Client: What chemical problem does a binder face on the RCK C-terminal domain of TrkA, the Trk system potassium uptake protein of Halomonas elongata?

Consultant: The site mixes acidic and basic side chains across loops and helices. Water already satisfies such groups, so a binder must repay the cost of displacing it.

Client: The target sequence is: VNVHSLRRGAAEAIEAIAHGDTQSSKVVGRAIGDIDLPSGTTIGAVVRGKEVLIAHDDVVVESGDHVILFVIDKRRIRDVERLFQV

The starting nanobody is: QVQLVESGGGLVRTGGSLRLSCAASGSISNFKTMKWYRQAPGLQREWIATIFRRSKNEYASSVEGRFTGSRENEETVYLYLNNLEPEDTAVYYCEVYVGRGAEDYWGQGTQVTVSS

A model of the two together, with the target as the first chain:
């Protein structure tokens, strides 16, 4: 998980890489609308190879995707890390 | 108060069917995904299904084609158990993950018994 602070820590931009398969991961194989995100957290984009997909509820996360999230409460970053762990 | 309650278990003959339900209340009643597990006597708990709102449901190979899950509403998911066999005898559990608190919640289980 890579974290980039915005506006002196008022919000954080997070890059998390999805690993695993539908059995081991809470995100791989899931449509964005099926992922229970921490409070104050949203997925903005999915980077897949050289393409950037705008995050819509029906976009399915694949293993190897770089998921770009925004978090307004930096205490939730730990929860994002846990969400992406296999 | 948060509760996750399975129901619908019972005694049924081989080849029969049952409908299990899992109902969530409190802050988890709008959960996004639900997993089902079962545990036969003396065995480890076995994952059998994951029920999504938008994604294609997933099933363990041991039950695929026989078990079908569907979400009834914000609170309740059904698991339809068809063509039951004695080997399906187990306590069936539902589990939800709540991202808000990064916590997993489990029900108490419902017994399914399949007689010859």
């Amino acid at each position: 998980v890579n974290v980039h602070s915005l506006r002196r820590g008022a919000a954080e931009a997070i890059e998390a890489i999805a690993h695993g398969d539908t059995q081991s991961s809470k995100v791989v194989g899931r449509a964005i609308g099926d992922i229970d995100l921490p409070s104050g957290t949203t997925i903005g984009a999915v980077v897949r190879g050289k393409e950037v997909l705008i995050a819509h509820d029906d976009v399915v996360v694949e293993s190897g995707d770089h998921v770009i999230l925004f978090v307004i409460d930096k205490r939730r970053i730990r929860d994002v890390e846990r969400l992406f762990q296999v | 108060q948060v509760q996750l309650v399975e129901s619908g278990g019972g005694l049924v003959r081989t080849g029969g069917s049952l409908r299990l339900s899992c109902a969530a209340s409190g802050s988890i009643s709008n959960f996004k995904t639900m997993k089902w597990y079962r545990q036969a006597p003396g065995l480890q708990r076995e994952w059998i299904a994951t029920i999504f709102r938008r994604s294609k449901n997933e099933y363990a190979s041991s039950v695929e084609g026989r078990f079908t899950g569907s979400r009834e509403n914000e609170e309740t998911v059904y698991l339809y158990l068809n063509n039951l066999e004695p080997e399906d005898t187990a306590v069936y559990y539902c589990e939800v993950y709540v991202g808000r608190g990064a916590e997993d919640y489990w029900g108490q289980g419902t017994q399914v018994t399949v007689s010859s």

I number sequentially along each chain, without an antibody scheme.

Consultant: Every structure and outcome here is a computed prediction, not a laboratory measurement. Each round is compared with the reference, meaning the best design so far.

Client: Round one puts asparagine in place of the binder's Arg54, in CDR2. The starting design has no reliable placement on the target, so its contacts are unknown. Might this variant be expected to bind more poorly?

Consultant: Yes, poorer binding is expected. The mutation removes a positive charge, but the placement stays uncertain, so no contact explains the loss.

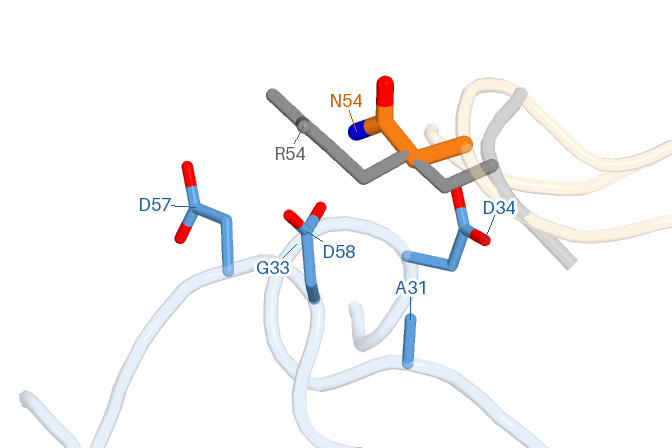
Asparagine (orange) in place of Arg54 (gray), with target residues in blue, including Asp34, Asp57 and Asp58. Throughout, dashed lines are the polar contacts of just the one model drawn; only those that persist from model to model count as bonds in the text.

Client: Give me a call on serine in place of the same Arg54: keep, cut, or indifferent?

Consultant: Cut; predicted binding worsens, again without a dependable pose. Two neutral polar replacements both fall short, which suggests that arginine's charge or reach matters.

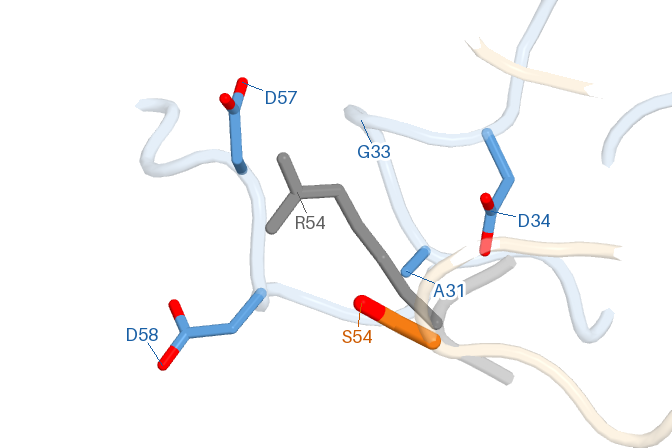
Serine in place of Arg54, with target Asp34, Asp57 and Asp58.

Client: If the binder carried serine in place of Arg100, in CDR3, whose partners are also unknown, would binding get stronger?

Consultant: No, it is predicted to stay about the same. Dropping this charge does not settle the binder's position, and the starting design remains the reference.

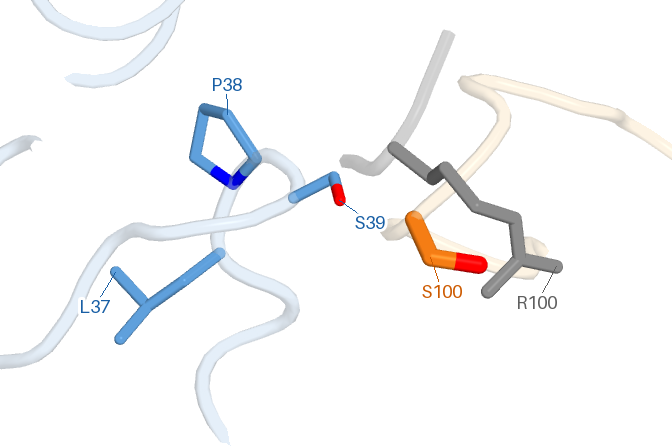
Serine in place of Arg100, with target Leu37, Pro38 and Ser39.

Client: Explain how histidine in place of Phe31, a CDR1 residue with no assignable contacts, changes binding.

Consultant: It erodes predicted binding. The ring becomes smaller and more polar, but with neither version clearly docked, the cause is open.

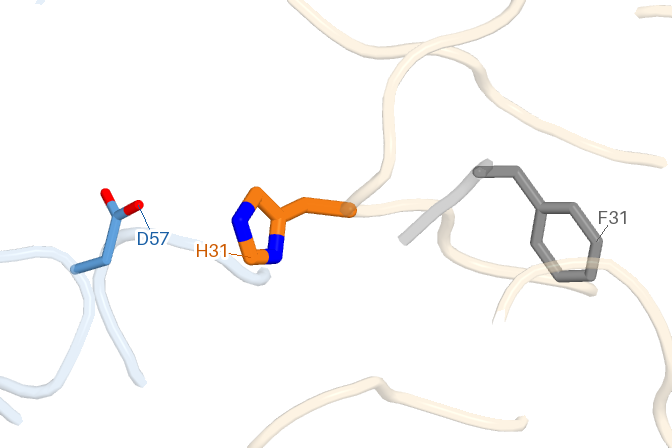
Histidine in place of Phe31, with target Asp57 and the old binder overlaid on the new pose.

Client: Is asparagine in place of Glu58, in CDR2 and likewise without known partners, bad news for binding?

Consultant: Yes, the prediction is bad news. The lost negative charge may matter, though there is still no trustworthy interface to inspect.

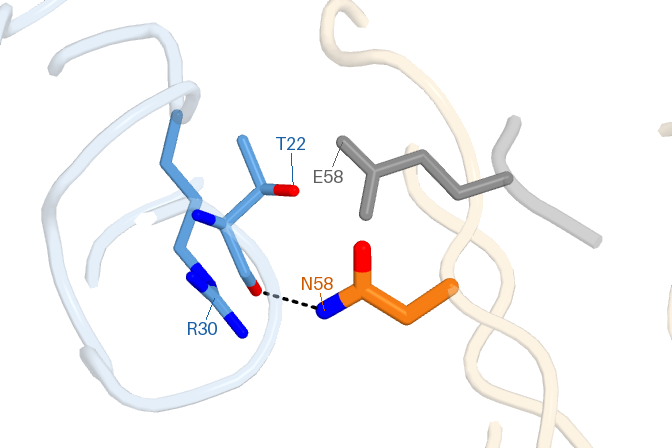
Asparagine in place of Glu58, with target Thr22 and Arg30.

Client: Round six puts serine in place of Phe52, another CDR2 residue with undefined contacts. Might this variant bind more poorly?

Consultant: No; it is expected to bind far better, and it becomes the reference. The binder now takes a definite position, with Ser52 against target Asp34. Probably the bulky, nonpolar ring keeps CDR2 from approaching this polar patch, while a small hydroxyl side chain fits.

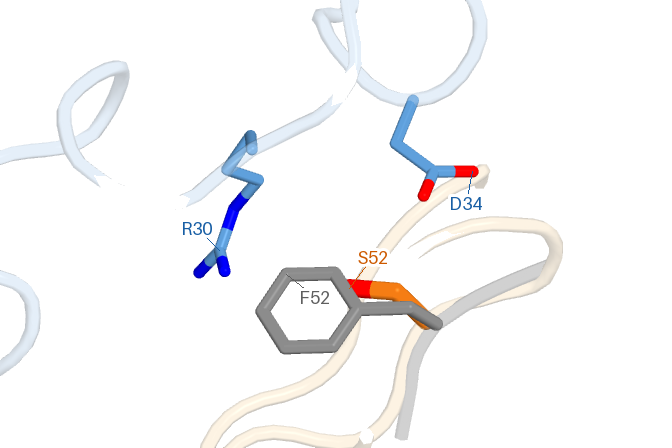
Serine in place of Phe52, with target Arg30 and Asp34.

Client: In CDR3, Tyr97 rests against target Lys26 and Leu83. Phenylalanine in place of Tyr97: keep, cut, or indifferent?

Consultant: Indifferent; predicted binding is flat, so tyrosine stays. Phenylalanine keeps both contacts, suggesting that the ring does the work without the hydroxyl. Binder Gly99 gains a backbone-to-backbone hydrogen bond with target Asp36, to no evident benefit.

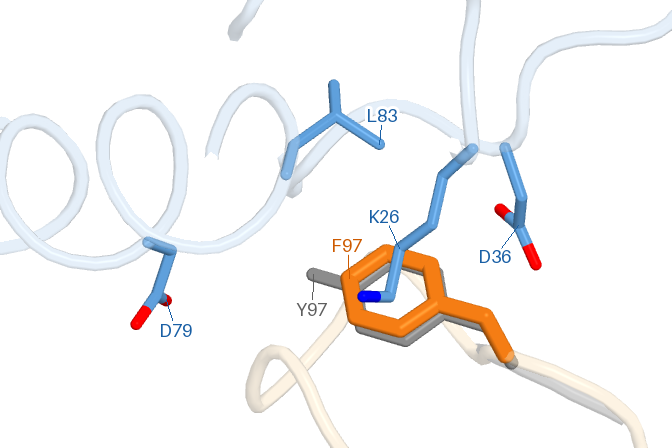
Phenylalanine in place of Tyr97, with target Lys26, Asp36 and Leu83.

Client: Binder Arg100 only grazes the target loop from Asp36 to Ser39. With glutamate in place of Arg100, would binding get stronger?

Consultant: Yes, it is predicted to strengthen, and Glu100 joins Ser52 in the reference. It hydrogen-bonds to the side chain and backbone of target Ser39 and forms a salt bridge with target Arg76, despite the like charge of nearby Asp79. The backbones of binder Gly99 and Gly101 gain hydrogen bonds to target Asp36 and Asp79 respectively, while binder Lys32 and Ala102 lose their packing on those residues. A carboxylate likely suits this cluster of hydrogen-bond donors better than arginine, itself a donor.

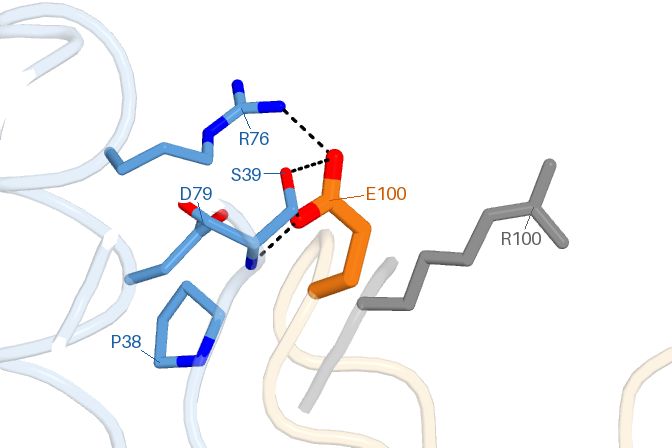
Glutamate in place of Arg100, with target Ser39, Arg76 and Asp79.

Client: Explain how arginine in place of Ser52, which lies against target Asp34, changes binding.

Consultant: It erodes modelled binding. Arginine still touches Asp34 but forms no salt bridge, and it brings a positive charge close to target Arg30. Binder Gly99 loses its hydrogen bonds to target Asp36, as binder Lys32 picks up contacts there. Repulsion and crowding are plausible causes.

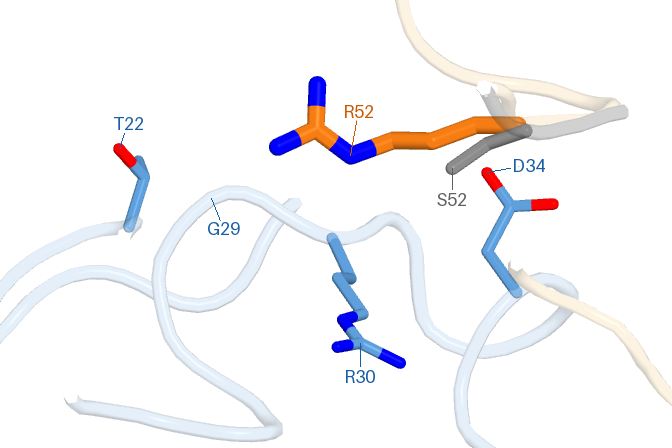
Arginine in place of Ser52, with target Arg30 and Asp34.

Client: Is tryptophan in place of Ser52, at that same spot beside target Asp34, bad news?

Consultant: Yes, very bad news for predicted binding. The binder can no longer be placed reliably. Phenylalanine, arginine and tryptophan all trail serine, so space here is probably tight, with rigid rings hardest to accommodate.

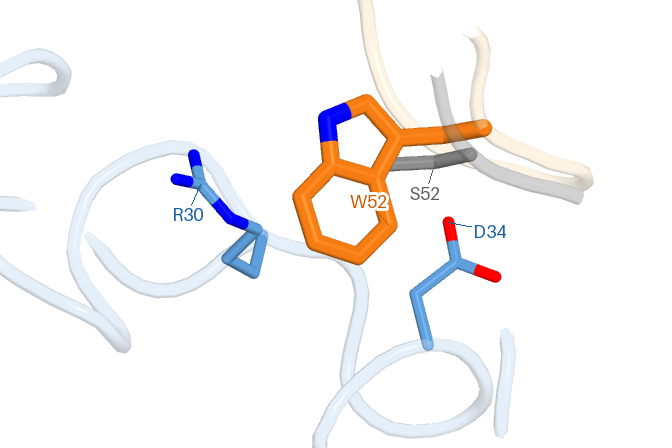
Tryptophan in place of Ser52, with target Arg30 and Asp34.

Client: Round eleven puts leucine in place of Glu100, the partner of target Ser39 and Arg76. Might it bind more poorly?

Consultant: Yes, much poorer binding is expected. Leucine merely brushes target Leu37 and Ser39. The glutamate's salt bridge and hydrogen bonds vanish, as do binder Gly99's bonds to target Asp36, and new contacts from binder Lys32 and Ala102 do not compensate. The position appears to need polar partners rather than filling.

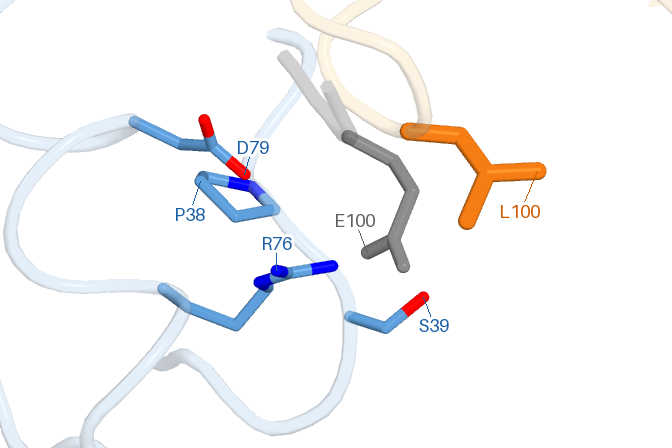
Leucine in place of Glu100, with target Pro38, Ser39 and Arg76.

Client: In CDR3, the backbone of Gly101 hydrogen-bonds to target Asp79. What is your call on lysine in place of Gly101?

Consultant: Indifferent; computed binding is level, and glycine stays. Lysine finds no lasting partner, and the bond to Asp79 goes. Among other shifts, binder Ala102 now touches Asp79 and the Glu100 backbone bonds to target Arg76, so gains may offset losses. A nearby opposite charge does not guarantee a salt bridge.

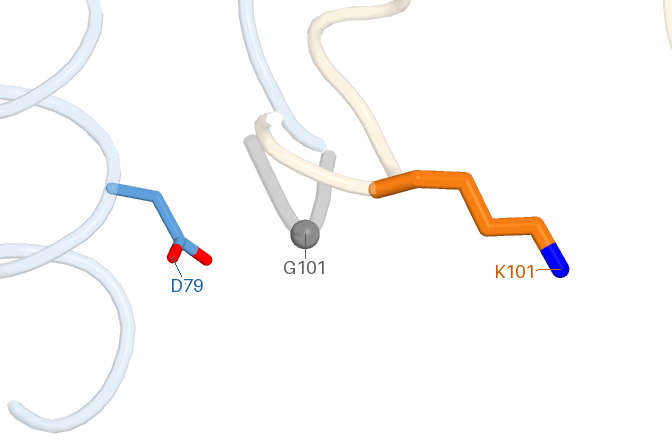
Lysine in place of Gly101, with target Asp79.

Client: Binder Glu58 sits against target Thr22 and forms a salt bridge with target Arg30. With aspartate in place of Glu58, would binding get stronger?

Consultant: Yes, stronger binding is predicted, and the mutation enters the reference. Aspartate makes the same contacts, so they do not explain the gain. Being one methylene shorter, it may hold the salt bridge with less flexibility to give up.

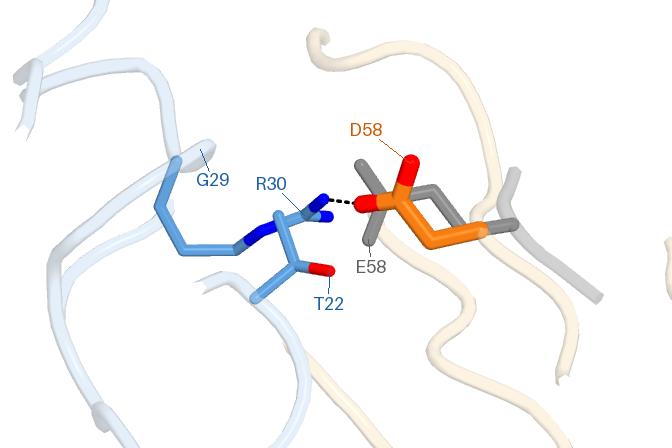
Aspartate in place of Glu58, with target Thr22, Gly29 and Arg30.

Client: Explain what tyrosine in place of the binder's Asp58 does, given those contacts with target Thr22 and Arg30.

Consultant: It sharply erodes predicted binding. The ring lies against both residues but cannot form the salt bridge. Binder Lys35, Thr50 and Arg53 also lose contacts with target Ser25, Arg30 and Asp34 respectively. Together with the earlier asparagine result, this points to a need for negative charge, perhaps compounded here by bulk.

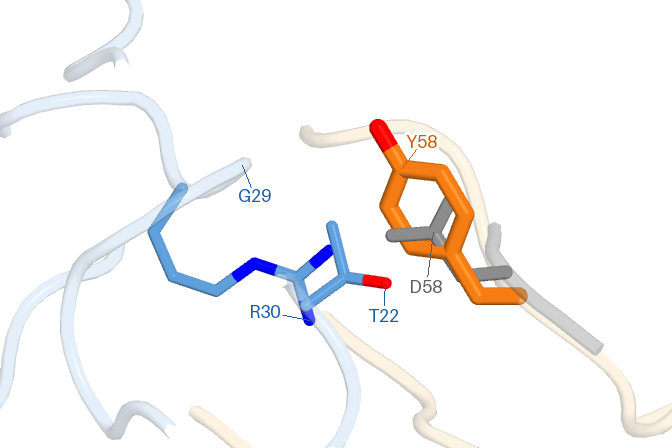
Tyrosine in place of binder Asp58, with target Thr22, Gly29 and Arg30.

Client: In the reference, Arg54 forms salt bridges with the target's Asp57 and Asp58, lies along its Ala31, Gly33 and Asp34, and makes a backbone hydrogen bond to that Asp34. Is tyrosine in place of Arg54 bad news?

Consultant: Yes, predicted binding is far worse. Tyrosine keeps the backbone bond and much of the packing, and it hydrogen-bonds to target Asp57, but the salt bridges are gone. Binder Lys35 and Thr50 lose contacts too. A neutral hydroxyl seems a poor substitute for a cation beside paired acids, consistent with the asparagine and serine results.

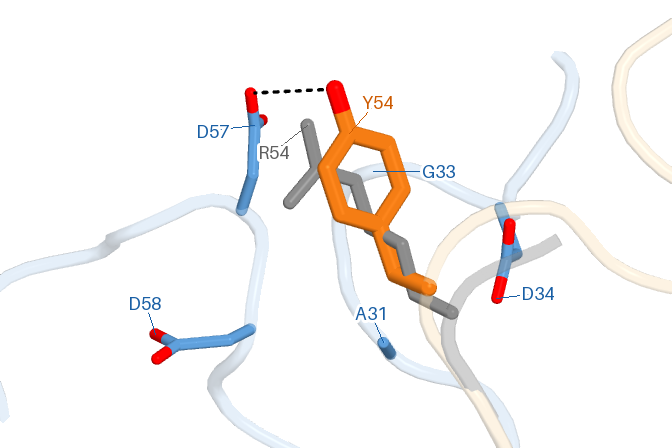
Tyrosine in place of Arg54, with target Asp34, Asp57 and Asp58.

Client: In CDR1, Thr33 hydrogen-bonds to the backbone of target Asp34. Might a binder with serine in place of Thr33 bind more poorly?

Consultant: Yes, far poorer binding is expected. Serine keeps that bond, but binder Gly99 loses its hydrogen bonds to target Asp36, which binder Lys32 contacts instead. A similar exchange accompanies the milder loss with arginine at position 52, so it hardly explains the size. Threonine's methyl group may help hold the local shape.

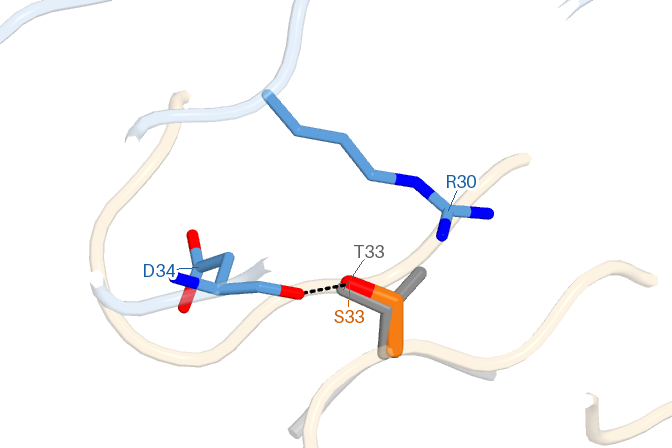
Serine in place of Thr33, with target Arg30 and Asp34.

Client: Which design comes out best overall?

Consultant: The one with serine in place of Phe52, aspartate in place of Glu58 and glutamate in place of Arg100. It is predicted to bind far better than the start, with a confidently modelled interface.

Its sequence is: QVQLVESGGGLVRTGGSLRLSCAASGSISNFKTMKWYRQAPGLQREWIATISRRSKNDYASSVEGRFTGSRENEETVYLYLNNLEPEDTAVYYCEVYVGEGAEDYWGQGTQVTVSS

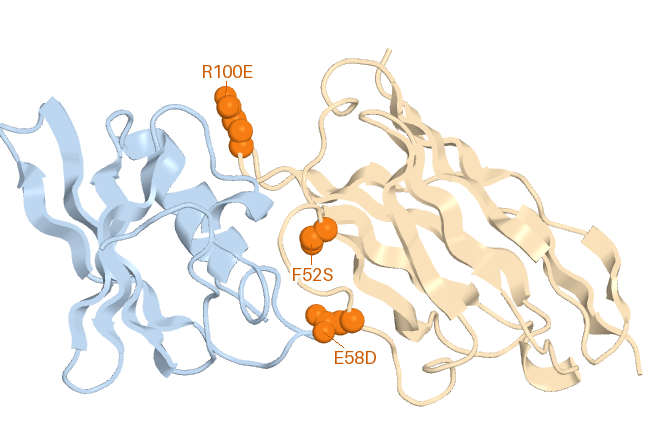
The final complex, with the target pale blue, the binder pale orange and side chains that differ from the start as orange spheres.

Client: So what does this target want from a binder?

Consultant: The predictions favor charges matched patch by patch: arginine at binder position 54 for target Asp57 and Asp58, a short acid at 58 for target Arg30, and glutamate at 100 for target Ser39 and Arg76. At 52 they favor a small residue, serine, which in the final model touches target Asp34 and hydrogen-bonds to target Arg30.

They also favor keeping threonine at 33, which joins binder residues 53 to 55 in hydrogen bonding around target Asp34. Binder Lys35 bonds to the backbone of target Gln23 and Ser25, and binder Gly99 to target Asp36, though neither is varied. Position 97 accepts tyrosine or phenylalanine, and 101 tolerates lysine. What the predictions disfavor is bulk at 52, neutral replacements for the paired charges at 54, 58 and 100, and trimming Thr33 to serine.